# Design review: a nanobody against a Pseudomonadota sulfurtransferase

Target sulfurtransferase: MERYMTRQFNIDGKVIETNEQGFLCNLDDWSEAFAEALAKEEGIKLFVDHWELIGYFREYYEEHQKCPTMHTMVVTLGKGKGDQFHDQKAYEQHIYSLFHTDPVHELCKLAGLPMPPPDT

Starting nanobody (VHH): QVQLQESGGGLVAAGGSLRLSCAASGNIFIFRAMGWYRQAPGKERELVASIDNGGNTNYADSVKGRFTISRDNAKNTVYLAMASLKPEDTAVYYCAAALSKRLLLRAGPNSRLAYWGQGTQVTVSS

The two are predicted to dock like this:
Amino acid sequence: MERYMTRQFNIDGKVIETNEQGFLCNLDDWSEAFAEALAKEEGIKLFVDHWELIGYFREYYEEHQKCPTMHTMVVTLGKGKGDQFHDQKAYEQHIYSLFHTDPVHELCKLAGLPMPPPDT
Amino acid sequence: QVQLQESGGGLVAAGGSLRLSCAASGNIFIFRAMGWYRQAPGKERELVASIDNGGNTNYADSVKGRFTISRDNAKNTVYLAMASLKPEDTAVYYCAAALSKRLLLRAGPNSRLAYWGQGTQVTVSS
Repeated sequence: MERYMTRQFNIDGKVIETNEQGFLCNLDDWSEAFAEALAKEEGIKLFVDHWELIGYFREYYEEHQKCPTMHTMVVTLGKGKGDQFHDQKAYEQHIYSLFHTDPVHELCKLAGLPMPPPDT
Repeated sequence: QVQLQESGGGLVAAGGSLRLSCAASGNIFIFRAMGWYRQAPGKERELVASIDNGGNTNYADSVKGRFTISRDNAKNTVYLAMASLKPEDTAVYYCAAALSKRLLLRAGPNSRLAYWGQGTQVTVSS
């Protein structure tokens, strides 16, 4: 009955369920292979910069029990990027270029975390 | 990009000592765990020692009391001091870094959530 509202991914022979948007029904089902499969369906190829952000989101969630905001991500990760990006705004623009839509929403989904509240 | 460079391997007689170094470069400030793995011929890669940025260490039972992991945050370098070496310590030793100890322990050689060095050979002769 409610399975009509879920999506399924076959990851290494195991069926993994998400809601219609791609958020995991069981957060313990996350894997790097799941993130790759979801990204492929969304037309995103995951490069090193994507994986850095995914890893950051997973560790942030472990520590704070919520996804980081765009501002927190840019300030925290931008501190080590001075040789690649002139300022925080340049790094922020780079992050936006990695995704088709809102980076925080997409990263929570790719990192297998709960959907963030609106306006985060 | 994060890069890890091991050094300090070589040939040593049983009962001897070696000190491995792993220098990290790139955007290292976000990594909270570093460690050493080893892989002997025909065996799976195993964790030898790990250290987080709070200085908490863990060791494989086979090396406790003989090996010491430490880090120098100013140099972005982690060390493995190996004493009382045995022939069974013969392996390629790999440096690894990850955002957390949890990620480090769960990372395989192909994981995109951890960085791996190229390895340094340690050979302990009888």

The site was a largely helical, acidic surface, where target Glu32, Glu36, Glu52 and Glu59 accompanied nonpolar patches offered by Trp30, Val48, Trp51, Gly55 and Tyr56. The starting binder engaged it mainly through CDR3, with Phe29 and Ile30 contributing from CDR1. Numbering is sequential along each chain and follows no antibody scheme.

All structures and outcomes here were computed, and none was measured in an experiment.

## Trial 1: S100R+R112N

Binder Ser100 hydrogen-bonded to target Glu59, while binder Arg112 made a salt bridge to target Glu36, a backbone hydrogen bond to Glu32 and a contact with Trp51. Replacing both was predicted to be severely damaging, and the starting nanobody remained the working design. No reliable pose emerged. Short, neutral asparagine cannot form a salt bridge, a plausible cost, but either edit could have been responsible.

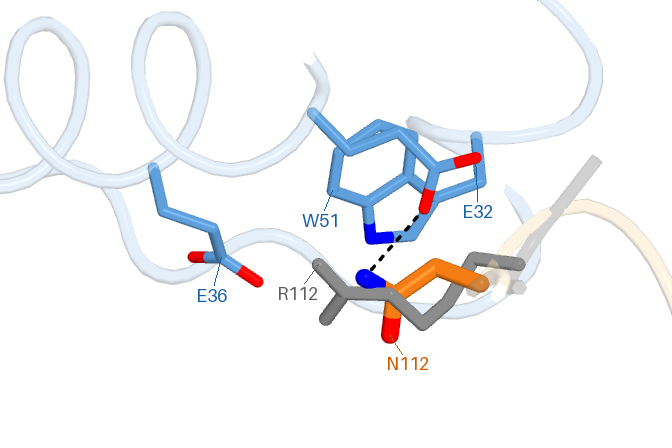
R112N beside target Glu32, Glu36 and Trp51, with the old side chain gray, the new one orange and target residues blue. The close-ups each come from a single predicted structure, whose polar contacts are dashed; the text goes by what most predictions agree on, which may be fewer bonds.

## Trial 2: F29Y

This edit added a hydroxyl to binder Phe29, which rested against target Gly80. It was predicted to be tolerated, without a gain, and was not kept. Tyr29 lay against target Lys79 instead, suggesting that this edge of the site accepted either aromatic ring.

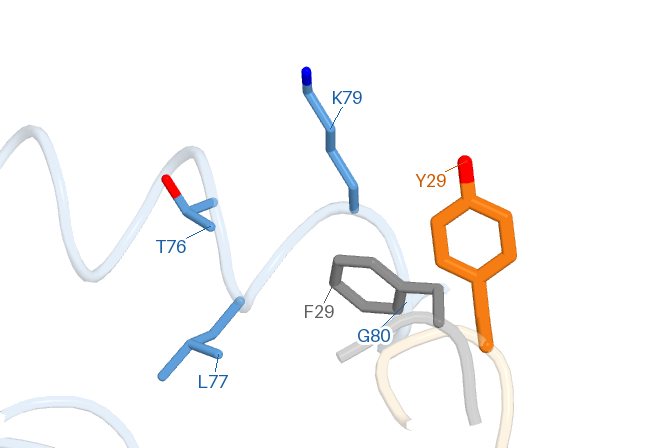
F29Y near target Thr76, Leu77, Lys79 and Gly80.

## Trial 3: L103D+L113Y

In CDR3, Leu103 touched target Glu59, and Leu113 sat against target Trp30 and Glu32. The variant was expected to be a weaker binder than the working design. Its placement was uncertain. Aspartate may have been repelled by Glu59, or tyrosine may have crowded the space by Trp30.

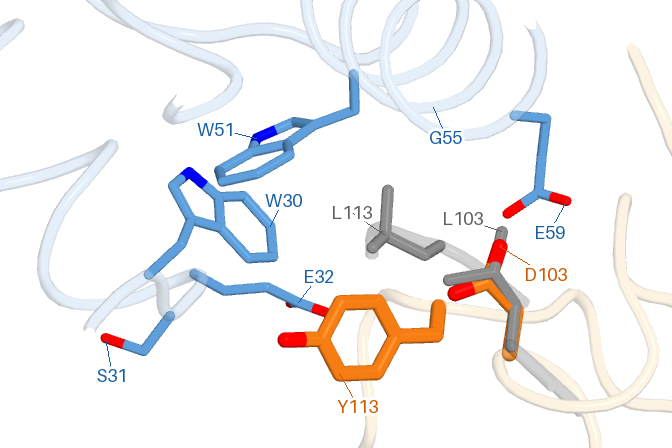
L103D+L113Y laid onto the earlier pose, with target Trp30, Glu32, Trp51 and Glu59.

## Trial 4: S111L+R112W

Binder Ser111 and Arg112 both hydrogen-bonded to target Glu32, and the arginine also paired with target Glu36. With two hydrophobic replacements, the design came out behind in the prediction. It could not be positioned with confidence, but removing a hydroxyl and a positive charge probably left these glutamates with poorer partners.

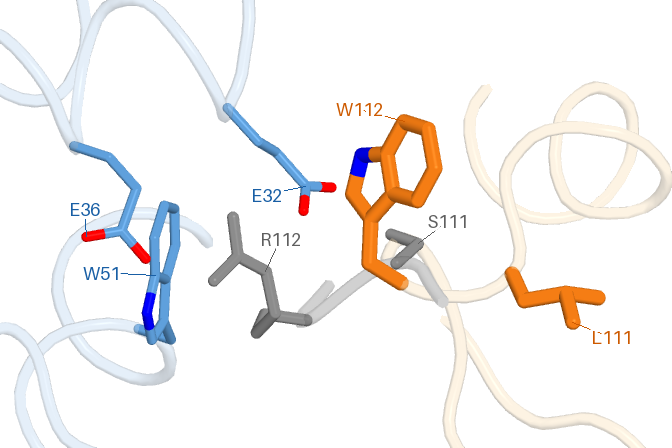
S111L+R112W laid onto the earlier pose, with target Glu32, Glu36 and Trp51.

## Trial 5: S100D

Binder Ser100, the hydrogen-bond partner of target Glu59, was changed alone. The aspartate variant was predicted to bind far worse. No dependable structure was obtained, though repulsion between neighbouring carboxylates was a likely cause.

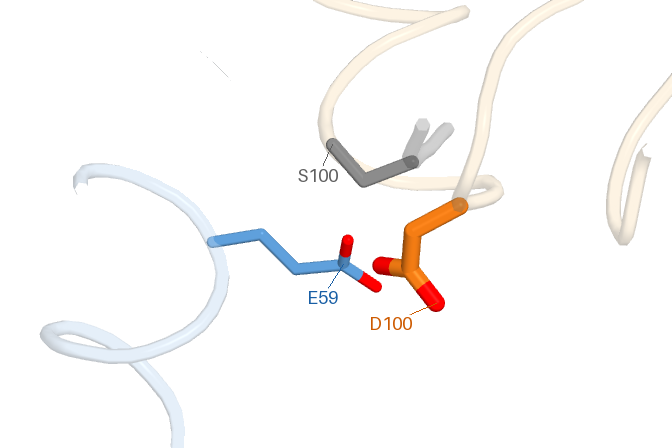
S100D beside target Glu59.

## Trial 6: N27Y

Asn27 in CDR1 only grazed target Gly80. Tyrosine there was predicted to be damaging. The pose was unresolved, and so faint an original contact did not explain the loss.

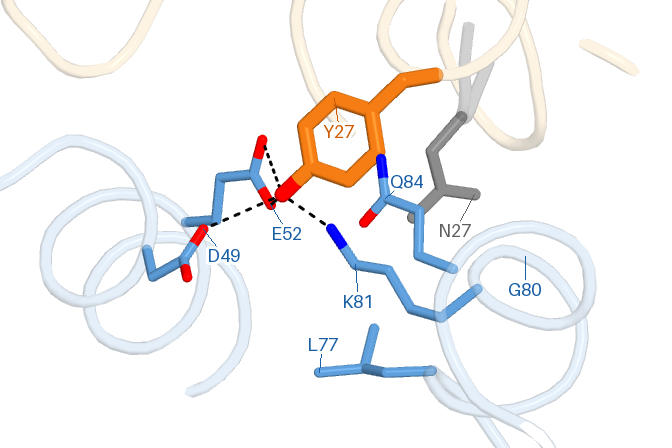
N27Y among target Asp49, Glu52, Leu77, Gly80, Lys81 and Gln84.

## Trial 7: L104N+R112K

Binder Leu104 had no persistent target contact, whereas Arg112 engaged target Glu32, Glu36 and Trp51. The pair of edits fell far behind the working design in the prediction and gave no trustworthy pose. Lysine preserved the charge, so its different reach, or a role for Leu104 in shaping CDR3, may have mattered.

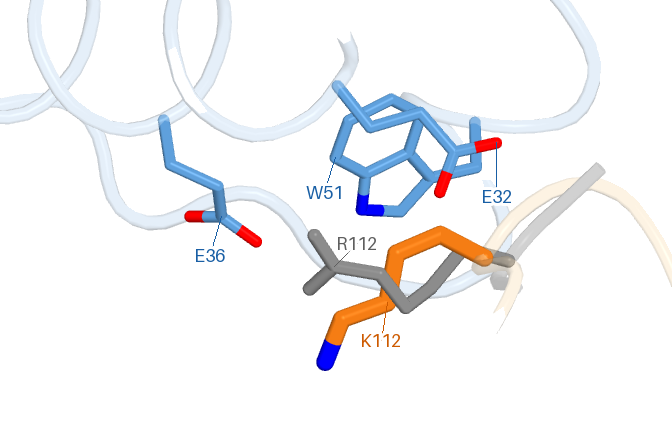
R112K with target Glu32, Glu36 and Trp51.

## Trial 8: L99F

Leu99 in CDR3 lay against target Gly55 and Tyr56. With phenylalanine, the modelled interface improved greatly, and this variant became the working design. The binder shifted, placing Phe99 against target Val48, Trp51 and Glu52. Binder Val2 also reached target Val48, and binder Leu113 met target Trp51. The larger, flat ring probably covered this nonpolar patch more fully and drew other hydrophobic side chains onto it.

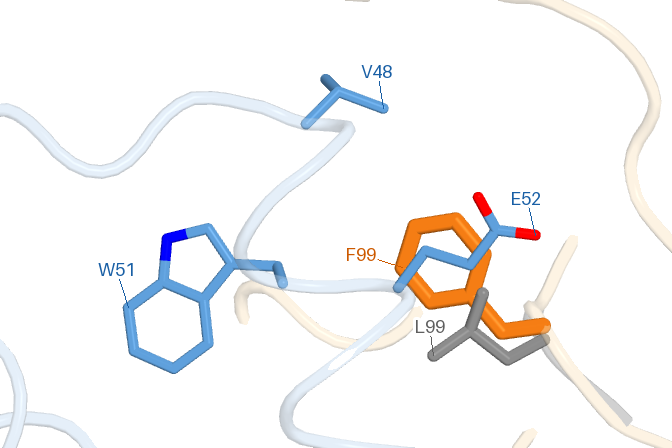
L99F with target Val48, Trp51 and Glu52, the old binder laid onto the new pose.

## Trial 9: S100I+N110T

In the L99F design, binder Ser100 still hydrogen-bonded to target Glu59, and binder Asn110 brushed target Glu32. The double edit was predicted to bind worse and was dropped. In a shifted pose, Ile100 touched target Gly55 and Thr110 had no lasting partner. Binder Ile30 gained target Glu52 and binder Arg32 formed a salt bridge to Glu59, but binder Val2 left target Val48. Losing that contact and the serine's hydrogen bond may have outweighed the gains.

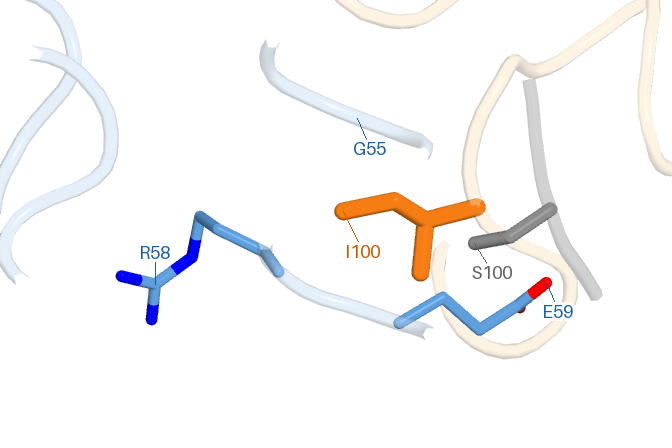
S100I with target Gly55, Arg58 and Glu59, the old binder laid onto the new pose.

## Trial 10: S100I+R112K

These edits replaced binder Ser100, bonded to target Glu59, and binder Arg112, paired with target Glu36. The modelled interface deteriorated. Lys112 reproduced the arginine's contacts, and Ile100 met target Gly55. The pose moved, bringing binder Arg32 and Lys101 to Glu59 but taking both Val2 and Phe99 off target Val48. Poorer coverage of that nonpolar patch was a possible cause.

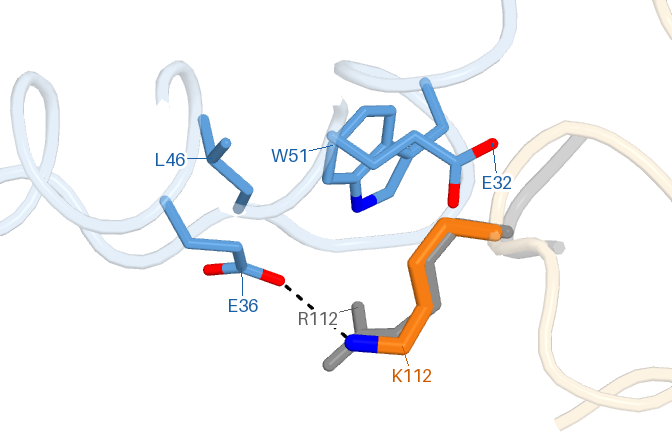
R112K near target Glu32, Glu36, Leu46 and Trp51.

## Trial 11: R112K

Here binder Arg112, which contacted target Glu32, Glu36 and Trp51, was edited alone. The variant came out level in the prediction, so the working design kept arginine. Lys112 retained the backbone hydrogen bond and the Trp51 contact but lost the salt bridge, while binder Ile30 gained target Glu52. That bridge therefore seemed dispensable here. The result pointed to S100I as the liability in trial 10 and, less securely because the background differed, to L104N in trial 7.

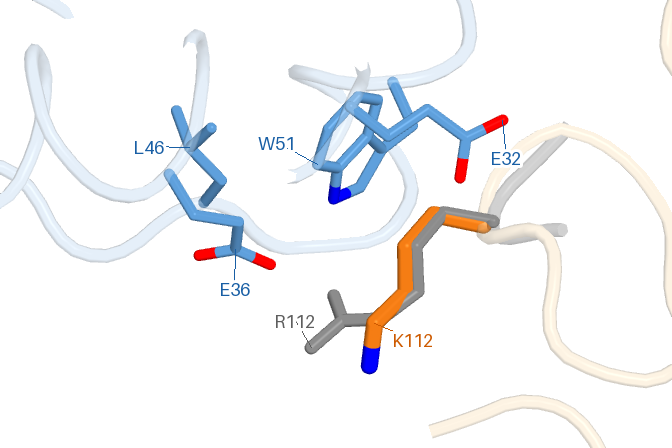
R112K alongside target Glu32, Glu36, Leu46 and Trp51.

## Trial 12: N27Y

With Phe99 in place, binder Asn27 lightly touched target Val48. The tyrosine variant was again expected to be a weaker binder. Tyr27 only skimmed target Gly80 and Gln84. As the pose changed, binder Phe99 exchanged target Val48 and Trp51 for Tyr56 and Leu77, and binder Val2 also lost Val48. A new salt bridge from binder Arg102 to target Glu59 apparently did not compensate for the displaced ring.

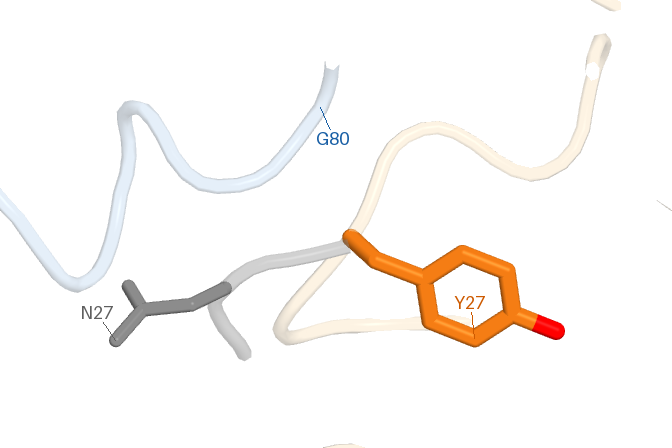
N27Y near target Gly80, the old binder laid onto the new pose.

## Trial 13: S100I+A107P

Binder Ser100 hydrogen-bonded to target Glu59, while Ala107, also in CDR3, had no regular target partner. Together the edits were predicted to be strongly advantageous, and both entered the working design. The pose shifted, with Ile100 lying against target Gly55 and Glu59. Binder Arg32 formed a salt bridge to Glu59, and binder Ile30 reached target Glu52.

Pro107 made no consistent contact, but proline restricts the backbone and may have set the loop in a shape that suited isoleucine. This would fit the predicted losses with S100I in trials 9 and 10, where the Arg32 bridge also appeared. A107P was never tried alone, so the gain belonged to the pair.

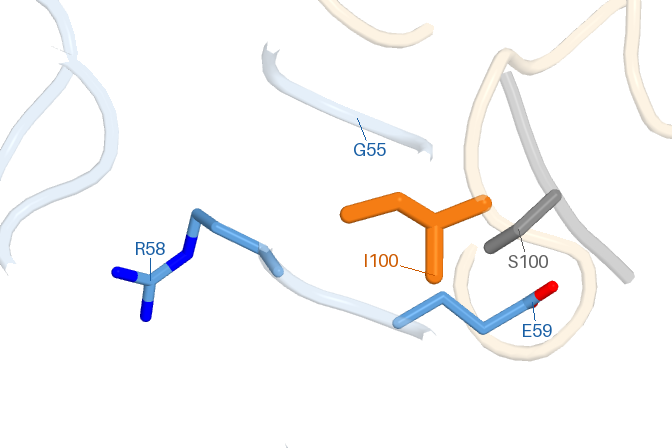
S100I beside target Gly55, Arg58 and Glu59, the old binder laid onto the new pose.

## Trial 14: F29H

Binder Phe29 now rested on Lys81 and Gln84 in a target loop. Histidine was predicted to be highly damaging. His29 kept only a marginal contact with Gln84. Binder Arg32 and Ile100 lost their packing against target Glu59, and binder Leu113 its backbone hydrogen bond to target Glu32. Since tyrosine had been tolerated earlier, a smaller, more polar ring probably supported this edge too poorly to keep the rest seated.

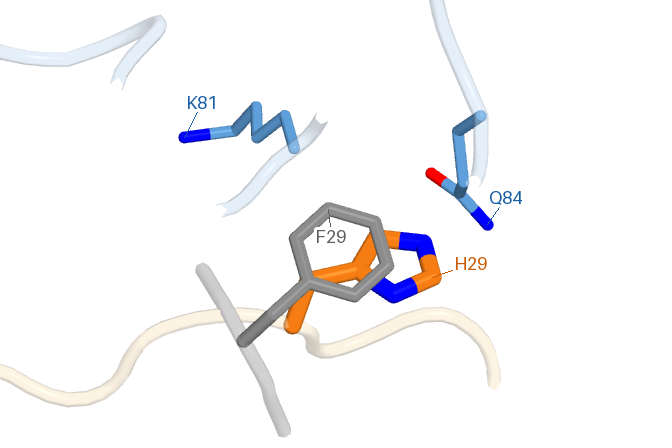
F29H beside target Lys81 and Gln84.

## Trial 15: F29S+I100S

Serine replaced binder Phe29, which lay on target Lys81 and Gln84, and binder Ile100, which lay on target Gly55 and Glu59. The variant was predicted to bind much worse than the working design. Ser29 hardly reached the target loop, Ser100 touched only Glu59, and binder Leu113 again lost its backbone bond to target Glu32. Reduced nonpolar contact was a likely reason, although the two edits could not be separated.

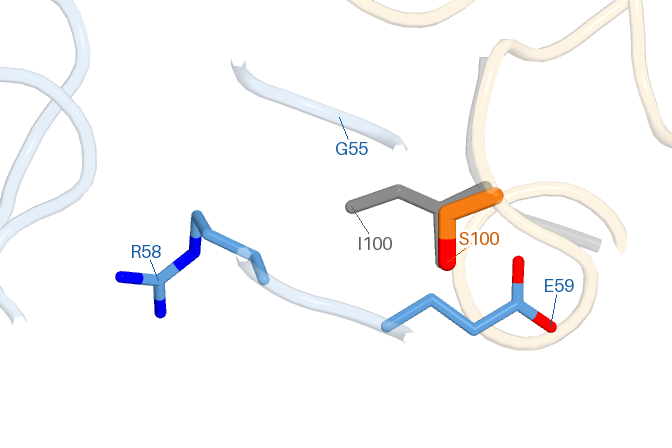
I100S with target Gly55, Arg58 and Glu59.

## The final design and what the target wants

The best design came from trial 13, carried L99F+S100I+A107P, and was predicted to bind far better than the start, with a confidently modelled interface.

Final sequence: QVQLQESGGGLVAAGGSLRLSCAASGNIFIFRAMGWYRQAPGKERELVASIDNGGNTNYADSVKGRFTISRDNAKNTVYLAMASLKPEDTAVYYCAAAFIKRLLLRPGPNSRLAYWGQGTQVTVSS

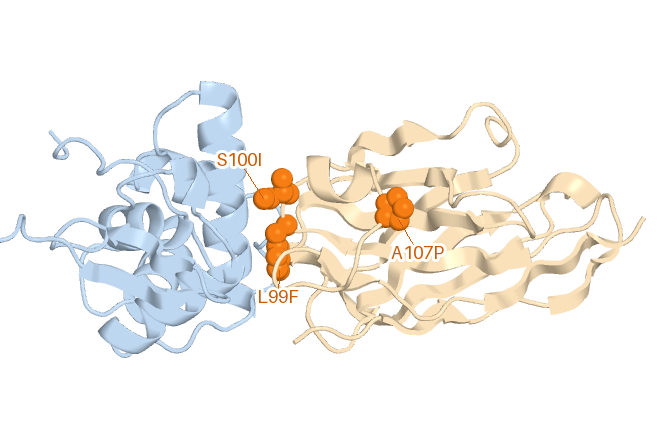
The final complex, with the target pale blue, the binder pale orange and side chains that differ from the start as orange spheres.

The predictions favored an aromatic ring at binder position 99, seated on target Val48, Trp51 and Glu52, and a large, mostly nonpolar ring at position 29 against the target loop at Lys81 and Gln84. Isoleucine at 100 was favored only alongside proline at 107. Binder Ser111, Arg112 and Leu113 covered target Trp30, Glu32, Glu36 and Trp51, suggesting a need for a small hydrogen-bonding side chain, a long positive one (lysine was tolerated) and an aliphatic one, respectively. Binder Arg32 and Arg102 paired with target Glu59 and Glu62, although neither was tested by an edit.

The predictions disfavored aspartate near target Glu59, tyrosine at binder position 27, smaller polar residues at 29, and hydrophobic replacement of 111 and 112 together. Poses that pulled the binder off target Val48 also fared worse despite new salt bridges, so charge pairing appeared to help only when the nonpolar packing was preserved.